# Rebuilding a nanobody surface against MalR, one round at a time

Our target was the putative regulatory protein MalR, possibly a single domain of it, and our binder was a nanobody.

Target sequence: MIDFESKFGKCPMYYTMSAVEGKWKWIILWEIYKAEVIRYNKLREELQPIAHKTLSKQLKELETSKLIHREQYNEVPPKVEYSLTNEGKTLIPILELMYQWGEKHIPKKE

Starting nanobody: DVQLVESGGGVVQPGGSLRLSCVASGYTSSIFIIGWYRQAPGKEREKVAHIAKSGFTLYADSAKGRFTISRDESKNTVYLQMNSLRPEDTAAYYCRALMKEGNYGYWGQGTLVTVSS

Folding the sequences together gives this model.
């Protein structure tokens, strides 16, 4: 019996889907793209009802994948900001196409 | 280096229109997003609109339906057409270019827009 990894392990589509898995990562990348640089608290406000634990996990995974950059400023109160890395910017054309498709297909009130 | 020069600001009555221009010069081929931010007195600078190299445009909610961003590549110029202006649109408007490489970009000097009777 062939498992999924042996069948799709080198598939470019599967690789892309695995690199940015779940609905939160794409939406997070979109919000960071829109803002260029965004504070953690503002990002959480934009993504309500996301739980703090969930957002923190998603951001850590994106940072580990080198798609976003995290900068912490040691002021009072502490400030944490996120931006896209050079690698993260390579996803922008995909984000734009996703947005355009969504904009065209969201039902409009007549 | 990239230089950005804004123009077109001024004083206009509520309901009026203005067209802002941003002329880019220098190493402009590396710009991947160019657009407009604004800052009202006592407020944080906020994005208004941008246009990507692909032609994709994005607007802040406050600008949708009233403002239009466009580009004339032959003149290396980006425009912001602002219609139905309101007093809350009063701000300094800044052009911003975001570069393909690195986490930096360039700002223009700003042009003042005042909407008042």
């Amino acid at each position: 019996m062939i498992d999924f990894e042996s069948k799709f392990g080198k598939c470019p589509m599967y690789y892309t889907m695995s690199a940015v898995e779940g609905k939160w990562k794409w939406i997070i990348l979109w919000e960071i793209y829109k803002a260029e640089v965004i504070r953690y608290n503002k990002l959480r406000e934009e993504l309500q009802p996301i739980a703090h634990k969930t957002l923190s996990k998603q951001l850590k995974e994106l940072e580990t994948s080198k798609l976003i950059h995290r900068e912490q400023y040691n002021e009072v109160p502490p400030k944490v900001e996120y931006s896209l890395t050079n690698e993260g910017k390579t996803l922008i054309p995909i984000l734009e196409l996703m947005y355009q498709w969504g904009e065209k297909h969201i039902p409009k009130k007549e | 280096d990239v230089q950005l020069v804004e123009s077109g600001g001024g004083v206009v009555q509520p309901g009026g229109s203005l067209r802002l221009s941003c002329v880019a010069s220098g190493y402009t081929s590396s710009i991947f997003i160019i657009g407009w931010y604004r800052q009202a007195p006592g407020k944080e600078r906020e994005k208004v609109a941008h246009i990507a190299k692909s032609g994709f445009t994005l607007y802040a909610d406050s600008a949708k339906g009233r403002f239009t961003i466009s580009r004339d590549e032959s003149k290396n110029t980006v425009y912001l057409q602002m219609n139905s202006l309101r007093p809350e649109d009063t701000a300094a408007y800044y052009c911003r270019a975001l570069m393909k490489e690195g986490n930096y970009g360039y700002w223009g000097q700003g042009t003042l827009v005042t909407v008042s009777s």

Every structure and every binding outcome here was computed, not measured, and would need experiments to confirm it.

## Round 1: p.Asn103Tyr

Bottom line on p.Asn103Tyr, tested on the starting design as our first template: poorer predicted binding. Asn103 sat in CDR3, the nanobody's third binding loop, and made only glancing contact with the target's Ser83, Leu84 and Lys89. The model could not place the tyrosine reliably, so its new contacts are unknown. One plausible reason is size: a bulky ring had to fit where a small polar side chain had been. The template stayed as it was.

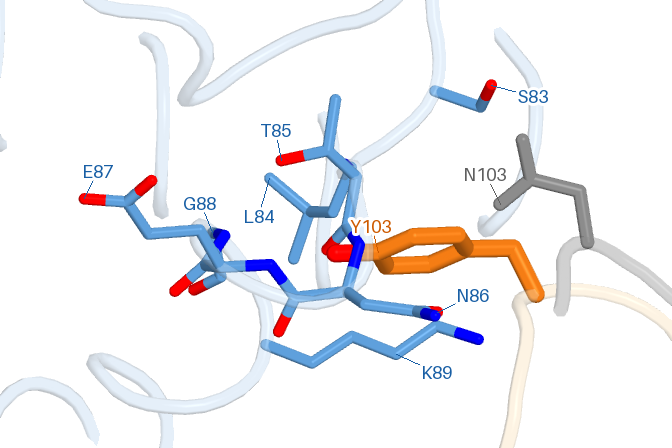
Close-up of p.Asn103Tyr laid onto the earlier design's pose, with the old side chain gray, the new one orange and target residues including Ser83, Leu84 and Lys89 blue. Dashes in these pictures mark polar contacts in a single prediction; the text goes by what most predictions agree on, which may be fewer bonds.

## Round 2: p.Lys53Ser

The p.Lys53Ser variant was predicted to bind the target far better. Position 53 is in CDR2, yet neither the lysine nor the serine held a lasting contact with the target. The one recorded difference lay in CDR1, where the binder's Phe32 now also packed against the target's Tyr33. That may have helped, but the contacts don't show how losing a positive charge at position 53 would bring it about. Ser53 joined the template.

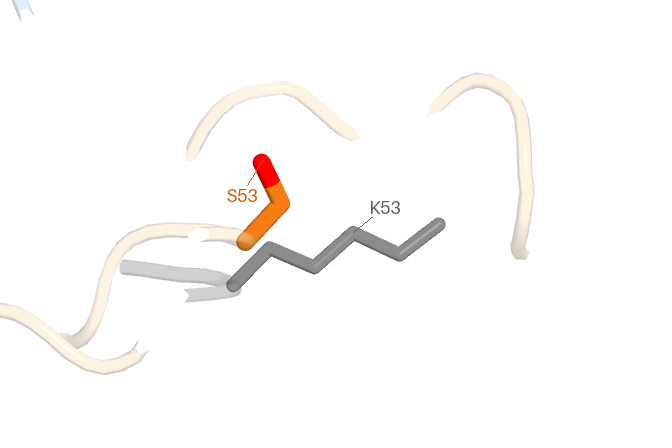
Close-up of p.Lys53Ser, with no target residue near enough to be drawn.

## Round 3: p.Ile33Thr/p.Ser54Thr

As a variant of the template, p.Ile33Thr/p.Ser54Thr was a stronger predicted binder of the target. In CDR1, Ile33 had lightly touched the target's Tyr33 and Glu36, and Thr33 kept only the light touch on Tyr33. In CDR2, Ser54 had hydrogen-bonded to the target's Glu96. Thr54 kept that bond and added packing on Pro93. Threonine carries both a hydroxyl and a methyl group, which probably suits a spot offering an acid beside a proline. The two mutations came together, so we could not divide the credit. Both were carried forward.

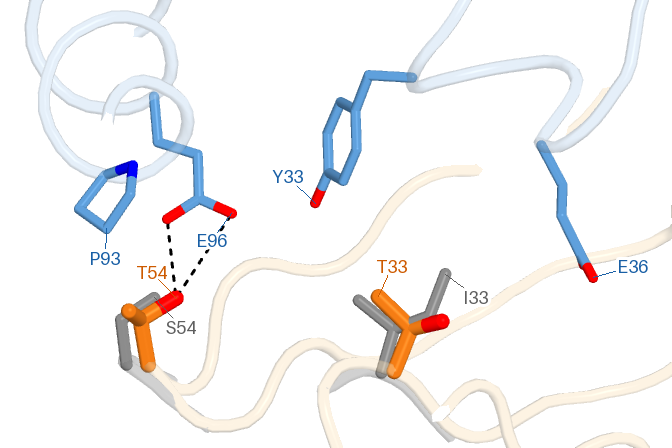
Close-up of p.Ser54Thr and p.Ile33Thr, with the target's Tyr33, Glu36, Pro93 and Glu96.

## Round 4: p.Arg96Val

In our computational screen, p.Arg96Val was predicted to weaken binding. Arg96, in CDR3, had formed a salt bridge with the target's Glu36. Valine has no charge to offer, and it made no steady contact at all. The neighbors partly filled in: the binder's Tyr37 packed on Glu36, and its Lys47 formed a salt bridge with the same residue. Apparently that did not make up for the lost arginine. We kept Arg96.

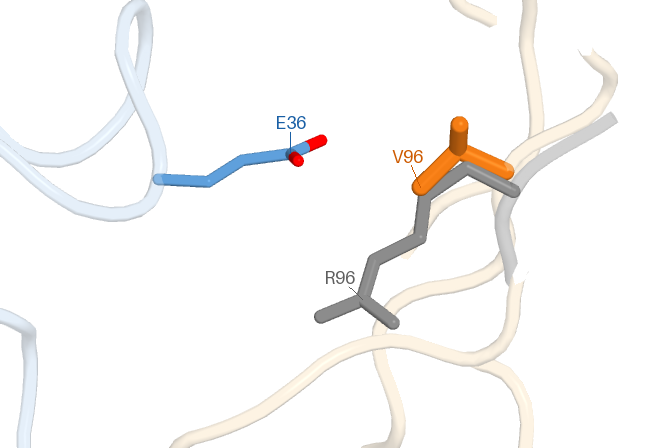
Close-up of p.Arg96Val, with the target's Glu36.

## Round 5: p.Phe32Tyr/p.Leu58Phe/p.Gly102Leu

Once p.Phe32Tyr/p.Leu58Phe/p.Gly102Leu was introduced, the predicted interaction between binder and target weakened greatly. In the template, Phe32 packed on the target's Tyr33, Lys89 and Ile92. Leu58, in CDR2, packed on Lys34, and the backbone of Gly102, in CDR3, hydrogen-bonded to Asn86 and Lys89. None of the three replacements could be placed with confidence. With three working positions altered at once, we could not say which one did the damage. The template was unchanged.

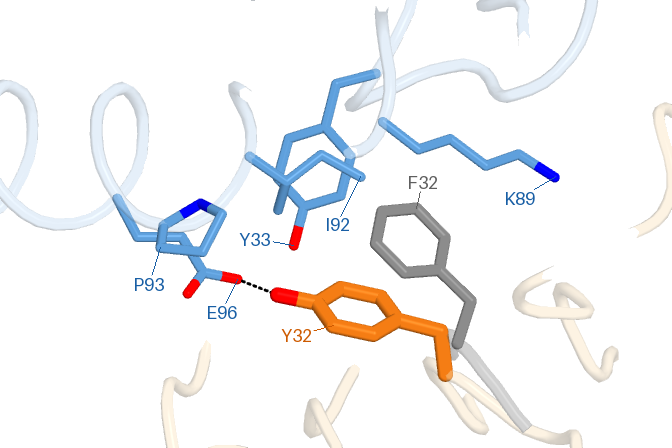
Close-up of p.Phe32Tyr, with the target's Tyr33, Lys89, Ile92, Pro93 and Glu96.

## Round 6: p.Thr57Ile

Bottom line on p.Thr57Ile: predicted binding essentially unaffected. Position 57 is in CDR2, but neither the threonine nor the isoleucine made a steady contact with the target. That fits the flat result: greasy surface has little to contribute where it meets nothing. The template kept Thr57.

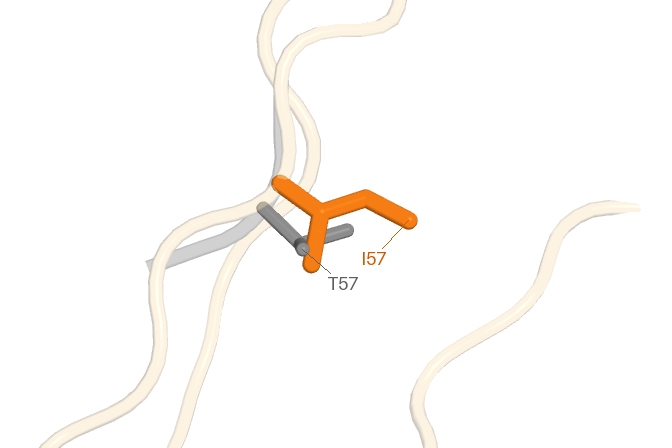
Close-up of p.Thr57Ile, with no target residue near enough to be drawn.

## Round 7: p.Phe32Tyr/p.Phe56Leu/p.Asn103Trp

The p.Phe32Tyr/p.Phe56Leu/p.Asn103Trp variant was predicted to bind the target far worse. Phe56, in CDR2, had packed across the target's Trp30, Glu96, Tyr99 and Gln100, a broad patch for one side chain. Leucine is smaller and has no aromatic ring, so it may have covered that patch less well. The model gave no trustworthy placement for any of the three new residues, however, and the blame could not be assigned. Nothing was carried forward.

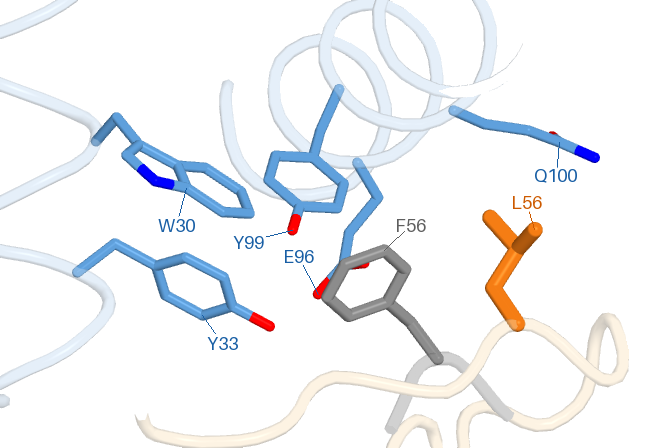
Close-up of p.Phe56Leu, with the target's Trp30, Tyr33, Glu96, Tyr99 and Gln100.

## Round 8: p.Phe32Asp

As a variant of the template, p.Phe32Asp was a much weaker predicted binder of the target. This round changed position 32 alone, so the loss belongs to that mutation. Phenylalanine had packed on the target's Tyr33, Lys89 and Ile92. Aspartate is small and charged, and probably a poor partner for Ile92 and the ring of Tyr33. Its own position was not predicted reliably, so even the nearby Lys89 cannot be claimed as a partner. Phe32 stayed.

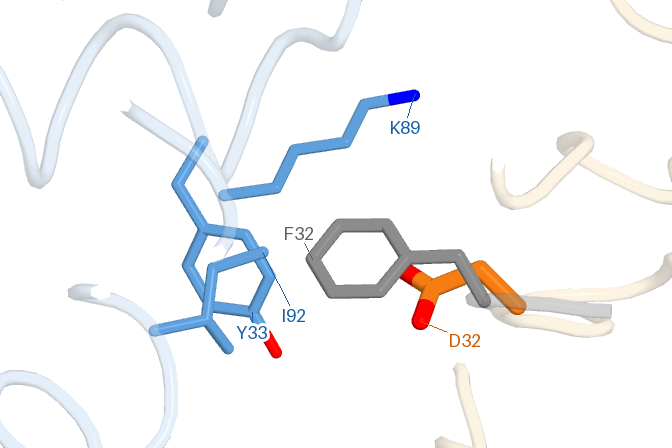
Close-up of p.Phe32Asp, with the target's Tyr33, Lys89 and Ile92.

## Round 9: p.Thr54Lys/p.Gly102Asn

In our computational screen, p.Thr54Lys/p.Gly102Asn was predicted to weaken binding severely. Thr54 had combined packing on the target's Pro93 with a hydrogen bond to Glu96, while the backbone of Gly102 bonded to Asn86 and Lys89. On paper, a lysine near Glu96 looks attractive because the charges are opposite. Neither new residue settled into a dependable pose, though, so no such pairing could be confirmed, and the cause remained open between the two sites. The template held.

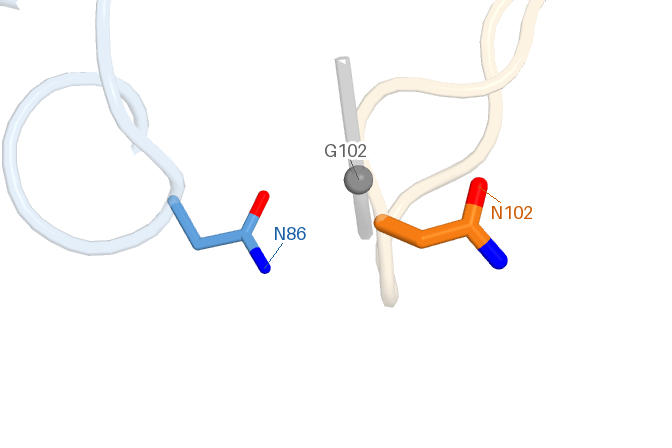
Close-up of p.Gly102Asn, with the target's Asn86.

## Round 10: p.Thr54Leu/p.Leu58Phe/p.Leu98Val

Once p.Thr54Leu/p.Leu58Phe/p.Leu98Val was introduced, the predicted interaction weakened greatly. Leu54 still packed on the target's Pro93 but lost the hydrogen bond to Glu96, as expected of a side chain with no polar group. Phe58 kept the packing on Lys34. In CDR3, Leu98 had packed on Glu36, whereas Val98 only brushed Glu36 and Lys89. The binder's Phe56 also let go of Gln100. Several contacts thinned together, so no single mutation could be blamed. The template was kept.

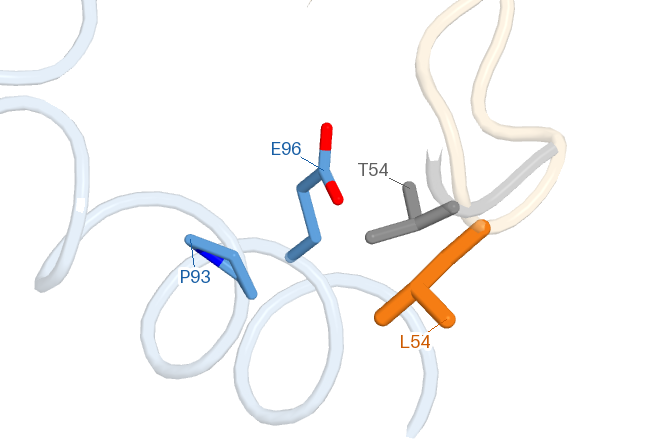
Close-up of p.Thr54Leu, with the target's Pro93 and Glu96.

## Round 11: p.Leu98Tyr/p.Gly102Asn

Bottom line on p.Leu98Tyr/p.Gly102Asn: predicted binding about the same. Tyr98 packed on the target's Lys89 as well as Glu36, where Leu98 had covered only Glu36. At position 102, the backbone kept its hydrogen bond to Lys89 but lost the one to Asn86. A gain at one site may have offset a loss at the other, though the pair was not separated. The template did not change.

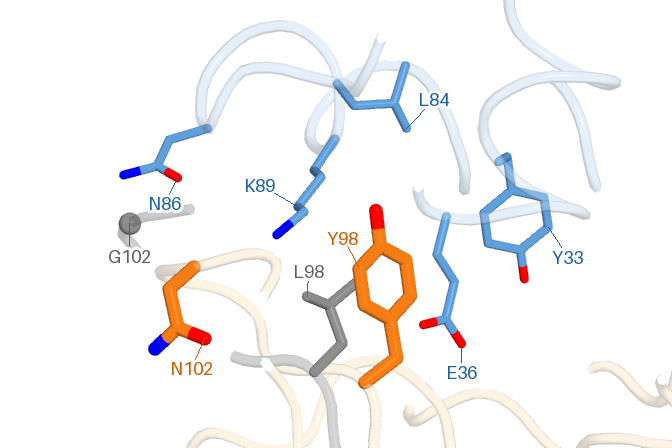
Close-up of p.Leu98Tyr and p.Gly102Asn, with the target's Tyr33, Glu36, Leu84, Asn86 and Lys89.

## Round 12: p.Phe32Leu/p.Ser53Lys

The p.Phe32Leu/p.Ser53Lys variant was predicted to bind the target worse. Leu32 packed only on the target's Lys89, giving up Tyr33 and Ile92, and the binder's Thr54 no longer packed on Pro93. Lys53 touched nothing steadily, just like Ser53. The binder's Lys47 did gain a salt bridge with Glu36. Leucine is greasy but lacks the flat ring of phenylalanine, which may explain its reduced reach. Restoring Lys53 may have contributed too. We kept Phe32 and Ser53.

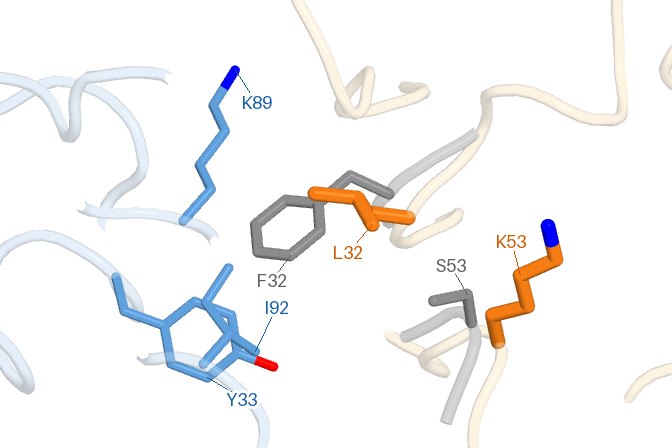
Close-up of p.Phe32Leu and p.Ser53Lys, with the target's Tyr33, Lys89 and Ile92.

## Round 13: p.Glu101Ser

As a variant of the template, p.Glu101Ser was predicted to be an equally effective binder of the target. Glu101, in CDR3, had only grazed the target's Asn86, while Ser101 hydrogen-bonded to it. We might have expected a benefit, but none appeared, and the contacts don't say why. Glu101 remained in the template.

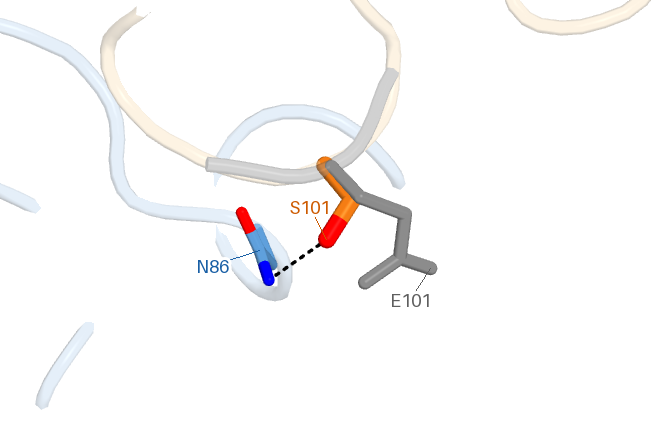
Close-up of p.Glu101Ser, with the target's Asn86.

## Round 14: p.Phe32Trp/p.Thr33Asn/p.Met99Trp

In our computational screen, p.Phe32Trp/p.Thr33Asn/p.Met99Trp was predicted to weaken binding severely. There were gains: Trp32 packed on the target's Lys89, Thr90, Ile92 and Pro93, Asn33 hydrogen-bonded to Tyr33, and the binder's Leu58 reached Tyr99. Position 99 kept its backbone hydrogen bond to Lys89. But Trp32 gave up Tyr33, Thr54 lost Pro93, and Leu98 lost Glu36. Perhaps the larger rings displaced their neighbors. The three mutations could not be separated, and the template stood.

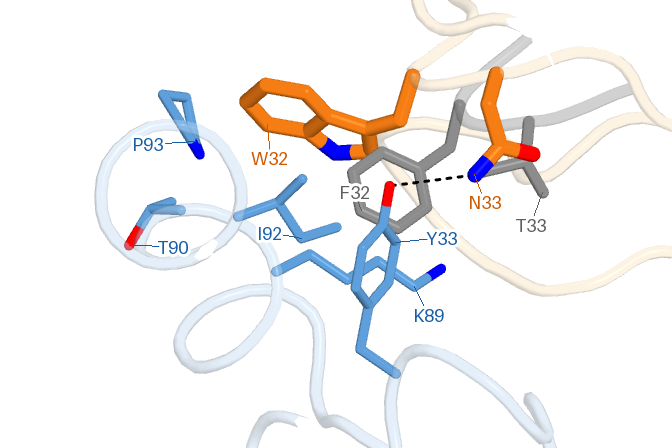
Close-up of p.Phe32Trp and p.Thr33Asn, with the target's Tyr33, Lys89, Thr90, Ile92 and Pro93.

## Round 15: p.Phe32Tyr

Once p.Phe32Tyr was introduced by itself, the predicted interaction weakened greatly. Tyrosine is phenylalanine plus one hydroxyl, so this was a sharp test. Tyr32 packed on the target's Ile92 and gained a hydrogen bond to Glu96, but lost Tyr33 and Lys89. The binder's Thr54 also lost its packing on Pro93. The added polarity seems to have cost more than the new bond returned. Phe32 stayed.

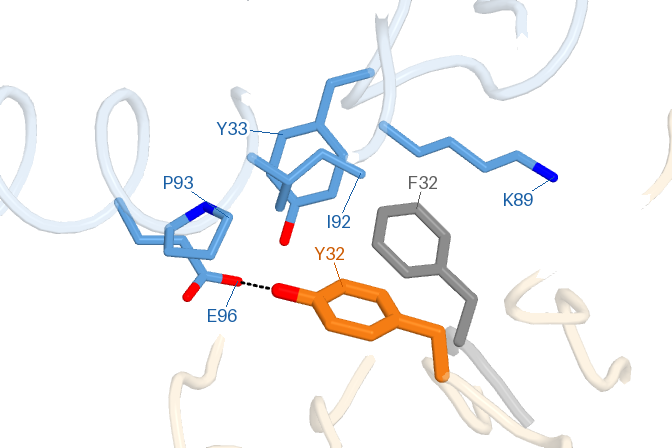
Close-up of p.Phe32Tyr, with the target's Tyr33, Lys89, Ile92, Pro93 and Glu96.

## Round 16: p.Thr54Val/p.Met99Tyr

Bottom line on p.Thr54Val/p.Met99Tyr: much poorer predicted binding. Valine is close to threonine in size but has no hydroxyl, so it could not keep the hydrogen bond to the target's Glu96. Met99, in CDR3, had used its backbone to bond to Lys89. Neither replacement was confidently placed, and either could have caused the loss. The template was retained.

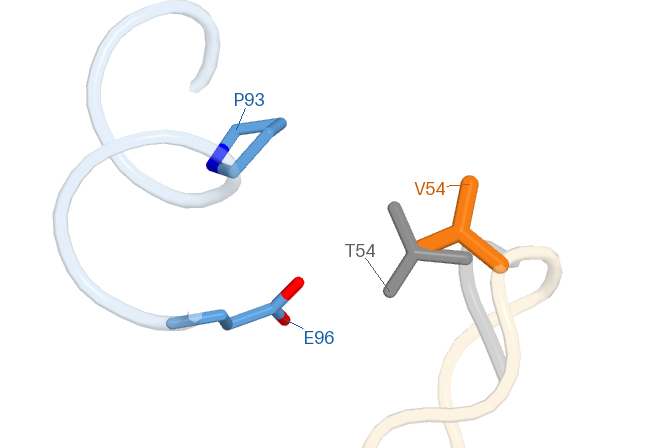
Close-up of p.Thr54Val laid onto the earlier design's pose, with the target's Pro93 and Glu96.

## Round 17: p.Phe32Met

The p.Phe32Met variant was predicted to bind the target far worse. Met32 still packed on the target's Ile92 but lost Tyr33 and Lys89, and the binder's Thr54 again came away from Pro93. Methionine is greasy, but it is not aromatic, so greasiness alone did not seem to be enough here. Phe32 was kept.

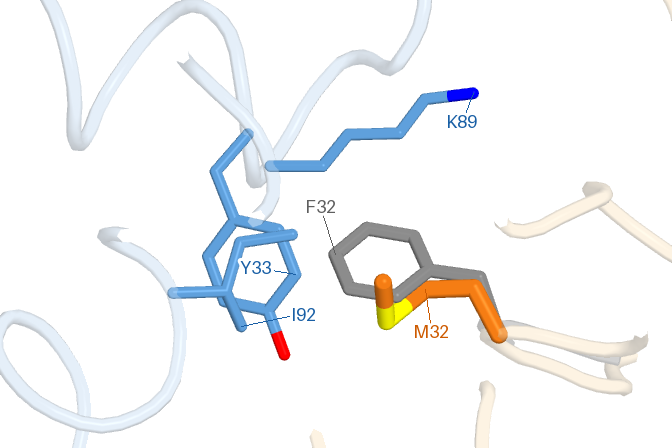
Close-up of p.Phe32Met, with the target's Tyr33, Lys89 and Ile92.

## Round 18: p.Ser30Gly/p.Thr57Ile/p.Lys100Gln

As a variant of the template, p.Ser30Gly/p.Thr57Ile/p.Lys100Gln was a stronger predicted binder of the target. Positions 30, in CDR1, and 57 had no steady target contact before or after. In CDR3, Lys100 had lightly touched Asn86 and Lys89, and Gln100 added a light touch on Thr90. Removing a positive charge near the target's Lys89 may have helped. Isoleucine at 57 had made no difference alone, but the other two were never tested separately. All three entered the template.

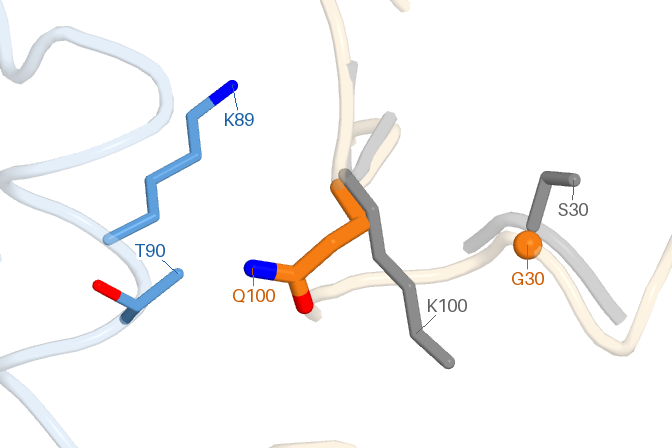
Close-up of p.Lys100Gln and p.Ser30Gly, with the target's Lys89 and Thr90.

## Round 19: p.Thr33Asn/p.Met99Ala

In our computational screen, p.Thr33Asn/p.Met99Ala was predicted to weaken binding severely. Thr33 had only lightly touched the target's Tyr33, and Met99 had bonded to Lys89 through its backbone. Neither new residue was placed reliably. Alanine removes most of methionine's side chain, which may matter, but the asparagine could be equally responsible. The template stayed put.

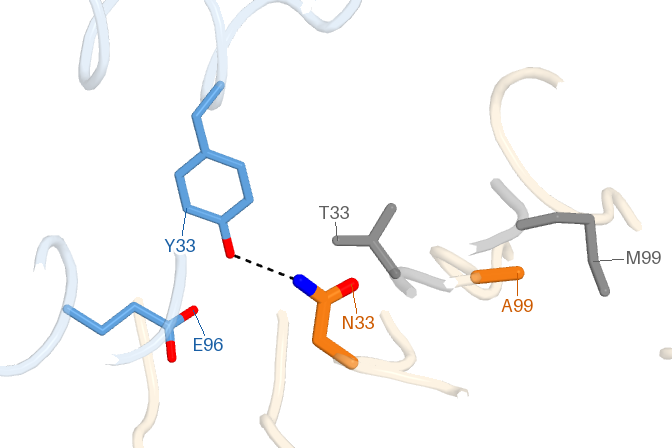
Close-up of p.Thr33Asn and p.Met99Ala, with the target's Tyr33 and Glu96.

## The final design

The best design was therefore the round 18 template, carrying p.Ser30Gly, p.Ile33Thr, p.Lys53Ser, p.Ser54Thr, p.Thr57Ile and p.Lys100Gln. It was predicted to bind far better than the starting nanobody, with moderate confidence in its modelled interface.

Final nanobody: DVQLVESGGGVVQPGGSLRLSCVASGYTSGIFTIGWYRQAPGKEREKVAHIASTGFILYADSAKGRFTISRDESKNTVYLQMNSLRPEDTAAYYCRALMQEGNYGYWGQGTLVTVSS

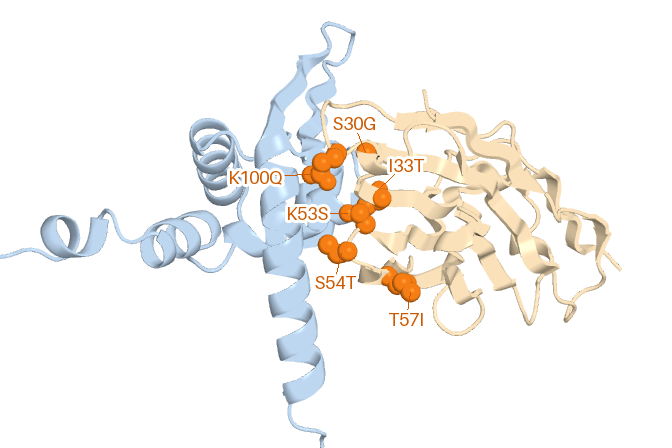
The whole final complex, with the target pale blue, the binder pale orange and the side chains that differ from the start shown as orange spheres.

## What this target wants from a binder

The clearest lesson was at position 32. The predictions favored phenylalanine, packed on the target's Tyr33, Lys89 and Ile92. Tyrosine, methionine and aspartate each failed badly on their own, and leucine and tryptophan appeared only in losing combinations. An aromatic, nonpolar side chain of that size looked best.

At position 54, threonine was favored for pairing a hydrogen bond to Glu96 with packing on Pro93. Lysine, leucine and valine all came with large losses, though always beside other mutations. Position 96 favored a positive charge facing Glu36, and Arg96 was supported by a test of its own.

Phe56, spread over Trp30, Glu96, Tyr99 and Gln100, is worth keeping, although its only replacement came in a group. The same caution applies to Met99. Position 98 accepted tyrosine alongside p.Gly102Asn, so it may be more forgiving.

Off the main contacts, the predictions favored serine over lysine at 53, were indifferent to isoleucine at 57, and gave no support to large aromatic rings at 103. Above all, they advised against trading a well-packed side chain for a single new hydrogen bond.